The target is the RiboL-PSP-HEPN domain-containing protein from Leptospira.

Target sequence: MNKNIFNEEELNSIIDSFNLELDKLLKHDYGKSEEIEFLATHLYIEQITYYAIGAIDNKLEKLNTLKLSFSKIIQLLELISEDIPFIKRYIPLIKELNNIRNEIAHKIGYSKEKTSNFIEKLSKFRYSSFKNPKNLIKKQTDYLKLFKIDYAYNVVVFTVTSEKLHKKIEDMDKILKNPFKDVEIL

Starting nanobody, numbered sequentially from its first residue, as is the target: QVQLQESGGGLVQAGGSLRLSCAVSGSTVSDYNMGWYRQAPGKQREFVASIFLFGSTDYRDSVKGRFTISRDNAKNTVYLQMNSLKPEDTAVYYCNAYALRESGSFRLYMYWGQGTQVTVSS

Structure prediction before any mutation:
């Protein structure tokens, strides 16, 4: 009943948890290879998406135990952000990132054309978290760090401010109760 | 340092209108996701409306179509236009702002105003 009603203590807890995750992100310097940066970015975005969904409804904390594919997690986010343009704008880039991550995981090599094109898209992306995002870039793969921080900021803001998210939780329950309809090997 | 000051509350009859203002000082309003919340006596504070970066908005279902949130960057102010007011809208209305601020490291901060009373009589 009361999940659509703002609870200040719950909001502060979510903000505190986000700040702890941001601290972890800023302490980790993966700066080794492009492949590692892409894999780390994909993992972080997946973790933030689970975290955001779980923060709204404790029943959804078990998403990790369901071993849903990231494609299914993106579908859940897409459903709950359908009419929230500032979140929806990330979905095409997250889908593309997932495809690039799959190529890295499945091949001896990966397409430098695809990674370069993706980073170019990130360089043109309109970041909401940073006044001067290009001033934070020392190397082109830094756009991956910028993107995941900006995503995390806006997803957290969405999760704590959107009454629509609570209405879409019922739809997610329907999806989760039939997890094997489109079974994928993880 | 960042301060939010609400104004424009008052007593109004059902069916009337009010416009709430939230003046931002110590920072620039366009750098924030801004929101309005309300709290009736004996109840928890509840979401009313948000205006996000790039201008998209979200509303509590019970106020959609009656309330409009807007931002005036030149006046550094966020507004809540409240039309077709009902006794159920009686509450203290709070403005808030979310910002990612750098202070040694990046952190998400939330700021609140002091609140303004809206009373809707039948």

Every structure and every effect described below was computed, the effects from a structure prediction model's own scoring of the interface, and none was measured in a laboratory.

## Trial 1: Asp31Tyr

The first mutation replaced Asp31, in the first binding loop (CDR1) of the nanobody, with tyrosine. Asp31Tyr was predicted to destabilize the complex, so the starting sequence remained the best design so far. In the starting model, the negatively charged Asp31 formed a salt bridge with the target's positively charged Lys131, which lies in a loop. Tyrosine carries no charge and so could not keep that salt bridge, a likely reason for the decline. The model could not place the tyrosine variant with confidence, however, so its new contacts are unknown.

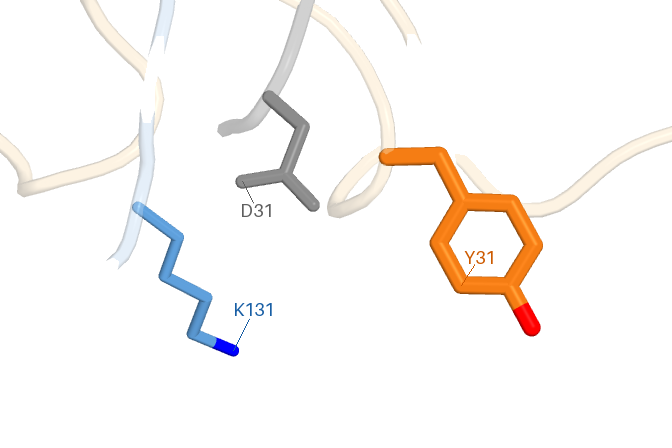
Close-up of Asp31Tyr near the target's Lys131, with the old side chain in gray, the new one in orange and the target's residues in blue. Each close-up shows one of several predicted models, with close polar atoms joined by dashes; the text goes by what most predictions agree on, which may be fewer bonds.

## Trial 2: Asp31Gln + Leu100Ser

This trial changed Asp31 again, this time to glutamine, together with Leu100 to serine in the third binding loop (CDR3). The pair was predicted to destabilize the complex, and the starting sequence was kept. Before the change, Asp31 held its salt bridge with the target's Lys131, while Leu100 lay against Ser129, Phe130 and Tyr153 of the target. Glutamine is polar but uncharged, and serine is much smaller and more polar than leucine, so the pair probably gave up both charge pairing and greasy contact. The variant had no reliable predicted placement, and the trial cannot say which mutation did more harm.

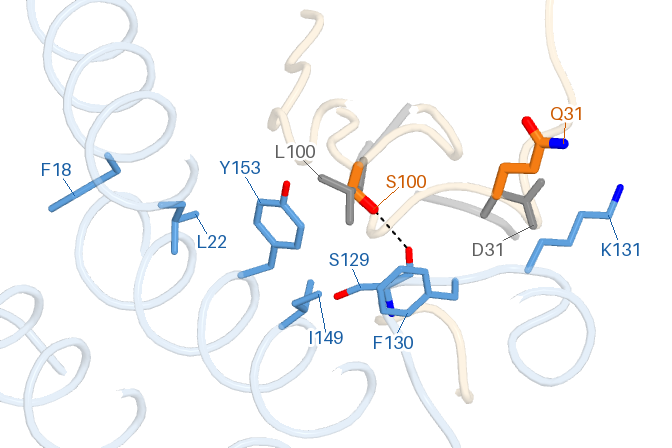
Close-up of Asp31Gln + Leu100Ser, with the target's Ser129, Phe130, Lys131 and Tyr153 among the residues drawn.

## Trial 3: Tyr59Ile + Leu108Ile

Here Tyr59, at the edge of the second binding loop (CDR2), and Leu108, in CDR3, both became isoleucine. Together they were predicted to leave the stability of the complex about where it was, and the best design so far did not change. Residue 59 had no lasting contact with the target before or after. Leu108 had been nestled among the target's Ile15, Phe18 and Tyr153, with its backbone hydrogen-bonded to Asn19. As isoleucine, it touched Ile15, Tyr153 and Val157 but lost Phe18 and the hydrogen bond. Elsewhere, the binder's Phe106 gained contact with Ile149, while Met110 lost Ile15. Leucine and isoleucine are equally greasy and the same size, differing only in where they branch, which may be why the contacts were reshuffled rather than lost outright.

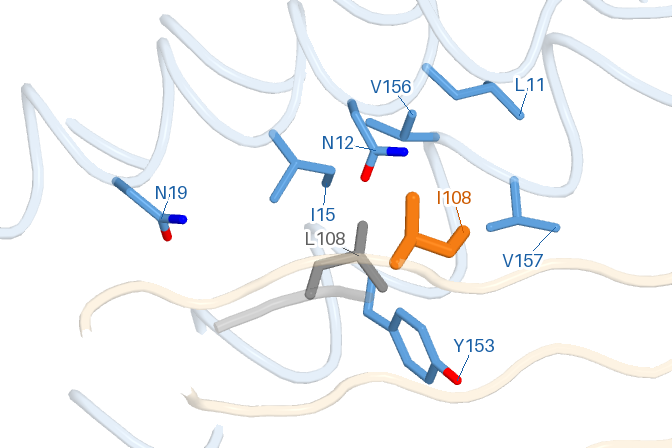
Close-up of Leu108Ile, from the pair with Tyr59Ile, beside the target's Ile15, Asn19, Tyr153 and Val157.

## Trial 4: Leu108Pro

Next, proline took the place of Leu108, which in the best design so far still filled its greasy site by the target's Ile15, Phe18 and Tyr153. Leu108Pro was predicted to destabilize the complex strongly, and it was not carried forward. Proline's side chain closes a ring onto its own backbone, which stiffens the chain. That stiffness probably suited this loop badly, since Leu108 contributed both its side chain and a backbone hydrogen bond to the target's Asn19. No trustworthy placement emerged for the variant, so the individual losses cannot be traced.

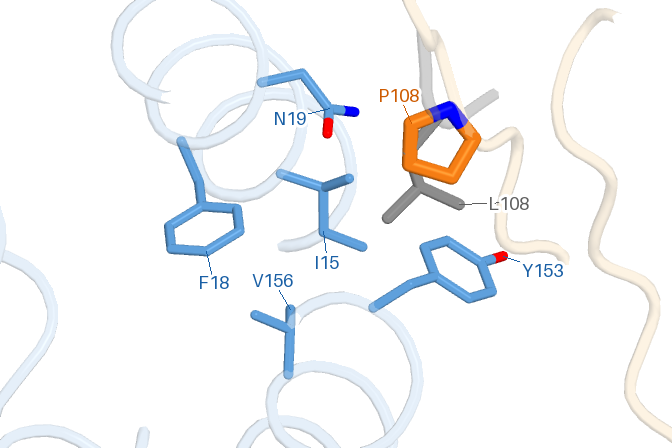
Close-up of Leu108Pro, with the target's Ile15, Phe18, Asn19, Tyr153 and Val156.

## Trial 5: Leu108Ile

This trial made the isoleucine mutation at position 108 alone, leaving Tyr59 in place. On its own, Leu108Ile was predicted to destabilize the complex, and the starting sequence stayed in front. Yet Ile108 kept every contact of the leucine, including the backbone hydrogen bond to the target's Asn19, and added Val156. Three more contacts appeared elsewhere in the binder: Ala99 through its backbone to Tyr153, Met110 to Val157 and Trp112 to Thr161. The one listed loss was the hydrogen bond between the binder's Asn33, in CDR1, and the target's Tyr153. That loss may have mattered, but the contacts do not settle it, nor do they show why the same mutation was neutral alongside Tyr59Ile.

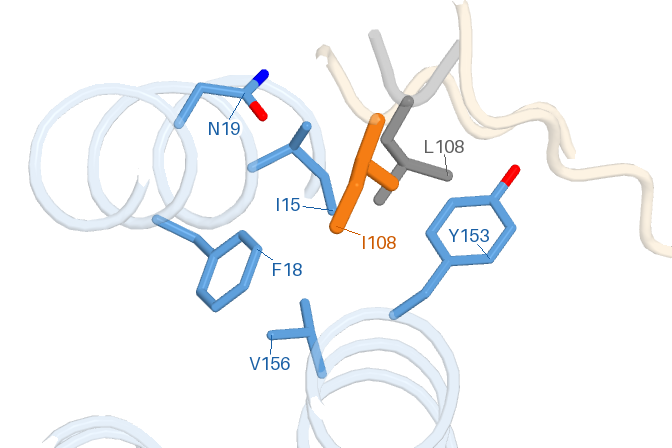
Close-up of Leu108Ile made alone, with the target's Ile15, Phe18, Asn19, Tyr153 and Val156.

## Trial 6: Asn33Leu + Tyr98Thr

Two residues facing the same target helix changed together: Asn33 in CDR1 became leucine, and Tyr98 in CDR3 became threonine. The pair was predicted to destabilize the complex, so neither mutation was kept. Asn33 had hydrogen-bonded to the target's Tyr153, and Tyr98 had rested against Val157. Leucine cannot form a side-chain hydrogen bond, and threonine offers far less surface than tyrosine, so both contacts were probably weakened. The variant's placement was uncertain, and the two effects cannot be separated.

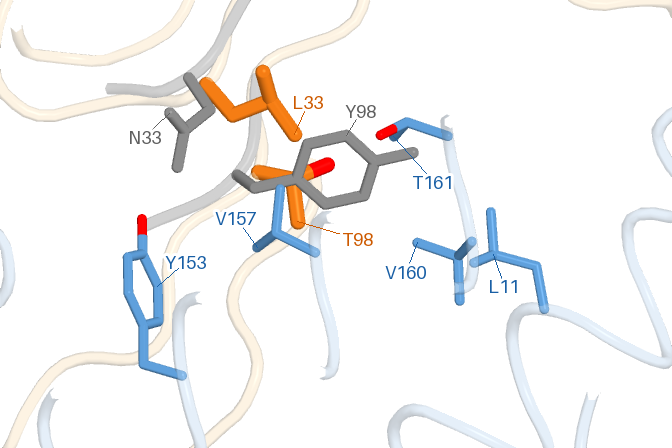
Close-up of Asn33Leu + Tyr98Thr, laid onto the earlier design's pose, with the target's Tyr153 and Val157 among the residues drawn.

## Trial 7: Leu53Phe + Ala99Ile

Leu53, in CDR2, became phenylalanine, and Ala99, in CDR3, became isoleucine. Together they were predicted to stabilize the complex, and this double mutant became the best design so far. Leu53 had only grazed the target's Ser128, whereas Phe53 lay firmly against Ser128 and Lys131. Residue 99 made only slight contact either way, with Tyr153 before and Lys131 after. The binder also shifted on the target, bringing its framework into play: Arg45 met Ile5 and Thr161, and Phe47 met Pro85. The larger side chains plausibly covered more surface, but the shift and the pairing prevent credit from going to either one.

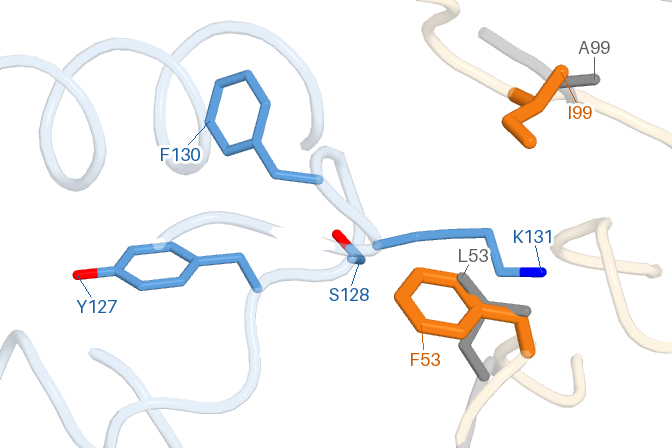
Close-up of Leu53Phe + Ala99Ile, the old binder laid onto the new pose, with the target's Tyr127, Ser128, Phe130 and Lys131.

## Trial 8: Tyr98His

With the trial 7 mutations in place, Tyr98 became histidine. This single mutation was predicted to stabilize the complex strongly, and it was carried forward. Tyr98 had touched only the target's Val157. His98 kept that contact, packed against Tyr153 as well, and hydrogen-bonded to Tyr153 through both its side chain and its backbone. Nearby, the backbone of Ile99 also bonded to Tyr153, and that of Leu100 to the backbone of Ser129. Some contacts vanished: Arg45 with Thr161, the backbone of Phe54 with Arg126, and Phe106 with Leu136. Histidine is aromatic but smaller than tyrosine, and it probably fitted better beside Tyr153 while still offering a polar group.

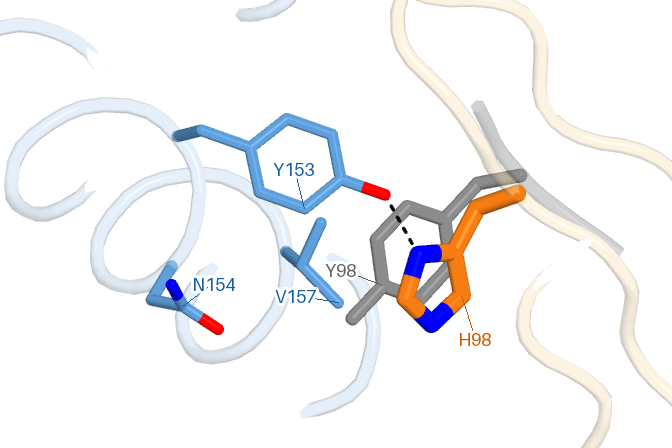
Close-up of Tyr98His against the target's Tyr153, Asn154 and Val157.

## Trial 9: Phe54Tyr + Phe106Tyr

Two phenylalanines, Phe54 in CDR2 and Phe106 in CDR3, became tyrosines. The predicted stability barely moved, and the trial 8 design remained the best so far. Tyr54 kept the same neighbors on the target, Arg126 and Ser128. Tyr106 stayed against Leu26 and Phe130 but exchanged Leu22 for Leu136, and the binder's Arg45 regained Thr161. Tyrosine is phenylalanine with one added hydroxyl group, so the aromatic surface was largely preserved, which fits the neutral result.

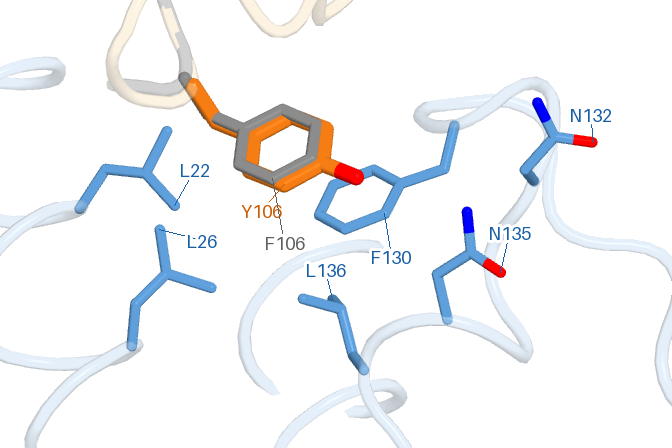
Close-up of Phe106Tyr, from the pair with Phe54Tyr, near the target's Leu22, Leu26, Phe130 and Leu136.

## Trial 10: Phe53Leu + His98Tyr

This trial returned two positions to their starting residues, leucine at 53 and tyrosine at 98, while Ile99 stayed. The double mutation was predicted to destabilize the complex strongly, so Phe53 and His98 were retained. Phe53 had contacted the target's Ser128, Phe130 and Lys131; Leu53 reached only Lys131. Tyr98 kept Val157 but lost the packing and both hydrogen bonds that His98 had made with Tyr153. Other contacts also disappeared, including Phe54 with Ser128 and Leu100 with Phe18, and the binder's Asp61 came near the like-charged Asp83. The lost polar contacts at Tyr153 offer a likely reason, in line with trial 8, though the share due to position 53 is unclear.

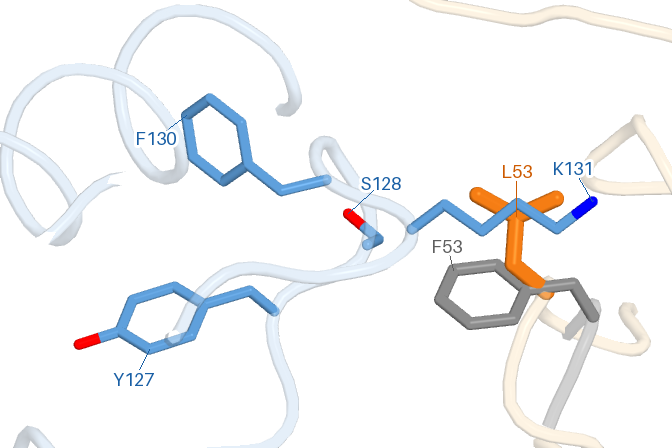
Close-up of Phe53Leu, from the pair with His98Tyr, beside the target's Tyr127, Ser128, Phe130 and Lys131.

## Trial 11: Asn33Gln

Asn33 of CDR1 was then changed to glutamine, which carries the same amide group on a side chain one carbon longer. Asn33Gln was predicted to destabilize the complex strongly, and the asparagine stayed. Asn33 had hydrogen-bonded both to Tyr153 and to the backbone of Ser128 on the target. Gln33 held neither bond and only brushed Ser128, Tyr153 and Asn154. The binder's Phe54 also lost Arg126 and Ser128, while new contacts from Phe47, Phe52 and Asp58 did not make up the difference. The extra length probably put the amide in the wrong place.

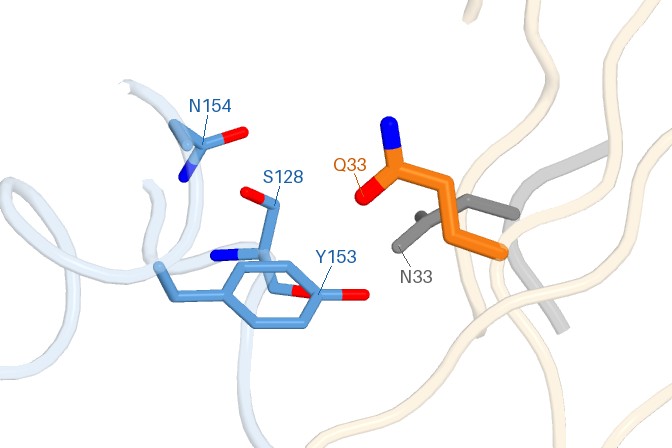
Close-up of Asn33Gln with the target's Ser128, Tyr153 and Asn154.

## Trial 12: Phe53Gln + Ile99Thr

Both positions first altered in trial 7 changed again, Phe53 to glutamine and Ile99 to threonine. The pair was predicted to destabilize the complex, and the trial 8 design stood. Gln53 merely skimmed Ser128, where Phe53 had also covered Phe130 and Lys131. Thr99 kept its backbone hydrogen bond to Tyr153 but lost contact with Phe130. Leu100 lost both Phe18 and its backbone bond to Ser129. Swapping two greasy side chains for polar ones probably weakened the hold on this loop of the target, though the mutations were not tested apart.

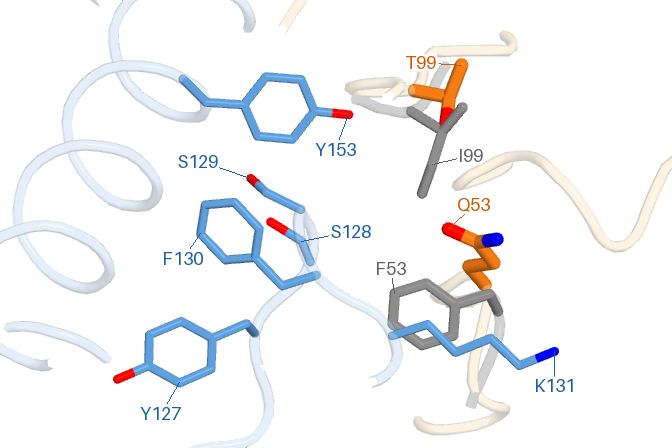
Close-up of Phe53Gln + Ile99Thr, with the target's Ser128, Phe130, Lys131 and Tyr153 among the residues drawn.

## Trial 13: Phe52Asn + Phe106Gly

Phe52, in CDR2, became asparagine, and Phe106, in CDR3, became glycine. This pair was predicted to destabilize the complex strongly and was dropped. Phe52 had packed against the target's Ser128; Asn52 made no lasting contact. Phe106 had sat among Leu22, Leu26 and Phe130, where glycine, having no side chain to speak of, left only faint touches. The binder shifted, Phe54 lost Arg126 and Ser128, and the backbone of His98 let go of Tyr153. A new salt bridge from Asp58 to the target's Arg89 did not compensate. Loss of bulky aromatic surface is the likeliest reason, with the blame unassigned between the two.

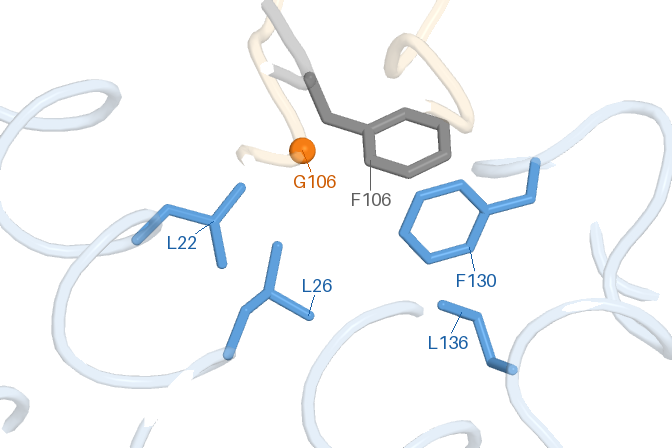
Close-up of Phe106Gly, from the pair with Phe52Asn, near the target's Leu22, Leu26, Phe130 and Leu136.

## Trial 14: Asp31Asn + Phe106Leu

Asp31 became asparagine, and Phe106 became leucine. The pair was predicted to stabilize the complex, and it became the best design so far. Asn31 exchanged the salt bridge with the target's Lys131 for a hydrogen bond. Leu106 still packed on Phe130 but no longer on Leu22 or Leu26, and the backbone of Ile99 lost its bond to Tyr153. On paper these are mostly losses, so the contacts do not explain the gain, and neither mutation can be credited alone.

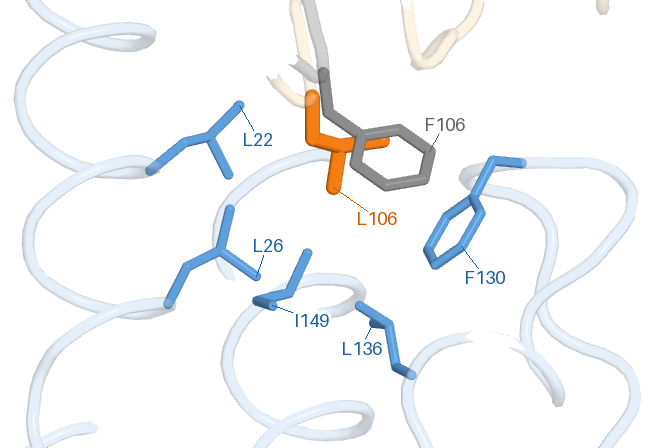
Close-up of Phe106Leu, from the pair with Asp31Asn, near the target's Leu22, Leu26, Phe130 and Ile149.

## Trial 15: Leu100Phe + Leu108Glu

Two CDR3 leucines changed, Leu100 to phenylalanine and Leu108 to glutamate. The pair was predicted to destabilize the complex strongly, and the trial 14 design was kept. Leu100 had touched Phe18, Leu22, Ser129, Phe130 and Tyr153 on the target, and Leu108 had occupied its site by Ile15, Phe18 and Tyr153. A negative charge in that greasy site is a probable cause, but the variant could not be placed confidently, and the effect of Phe100 remains unknown.

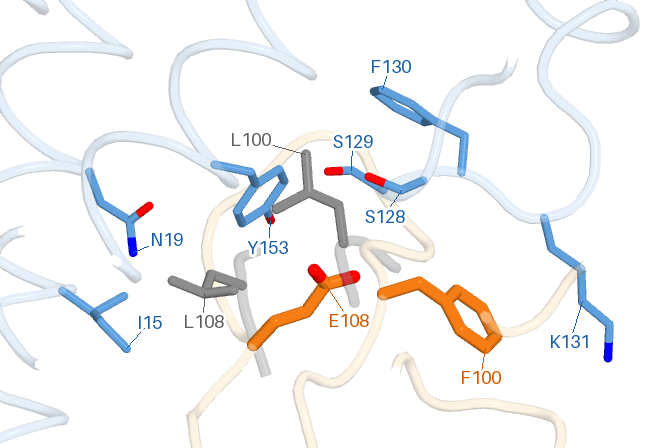
Close-up of Leu100Phe + Leu108Glu, with the target's Ile15, Asn19, Ser129, Phe130 and Tyr153 among the residues drawn.

## What this target wants from a binder

The best design overall was the one from trial 14, predicted to form a much more stable complex than the start. It carries Asp31Asn, Leu53Phe, Tyr98His, Ala99Ile and Phe106Leu.

Final sequence: QVQLQESGGGLVQAGGSLRLSCAVSGSTVSNYNMGWYRQAPGKQREFVASIFFFGSTDYRDSVKGRFTISRDNAKNTVYLQMNSLKPEDTAVYYCNAHILRESGSLRLYMYWGQGTQVTVSS

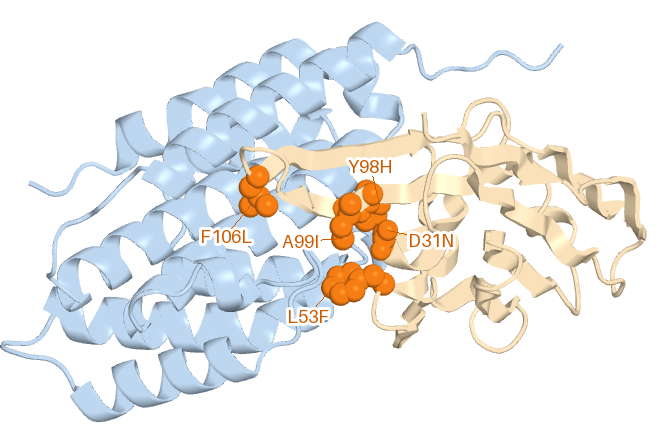
The whole final complex, with the target in pale blue, the binder in pale orange and the side chains that differ from the start as orange spheres.

The predictions favor a binder that combines precise polar contacts at the target's Tyr153 with greasy side chains around it. The clearest lessons come from single mutations. Position 98 favored histidine over tyrosine, and position 33 favored asparagine, whose slightly longer relative glutamine fared far worse. Position 108 favored leucine, set against Ile15, Phe18 and Tyr153: proline was strongly disfavored, and isoleucine was worse alone though neutral beside Tyr59Ile. Glutamate there also failed, but only in a pair.

Other lessons are less certain because mutations came together. Position 53 appeared to favor phenylalanine over leucine or glutamine, near Ser128, Phe130 and Lys131, with isoleucine at 99 a reasonable companion. Leucine at 100 was never improved upon. Position 106 accepted phenylalanine, tyrosine or leucine, but glycine was part of a badly failing pair, as was asparagine at 52. Near Lys131, position 31 worked as aspartate or asparagine, while tyrosine was worse and glutamine fell within a losing pair.

For a new binder, the predictions favor keeping the Tyr153 contacts intact, filling the greasy sites with side chains of similar bulk, and avoiding proline or charge at position 108.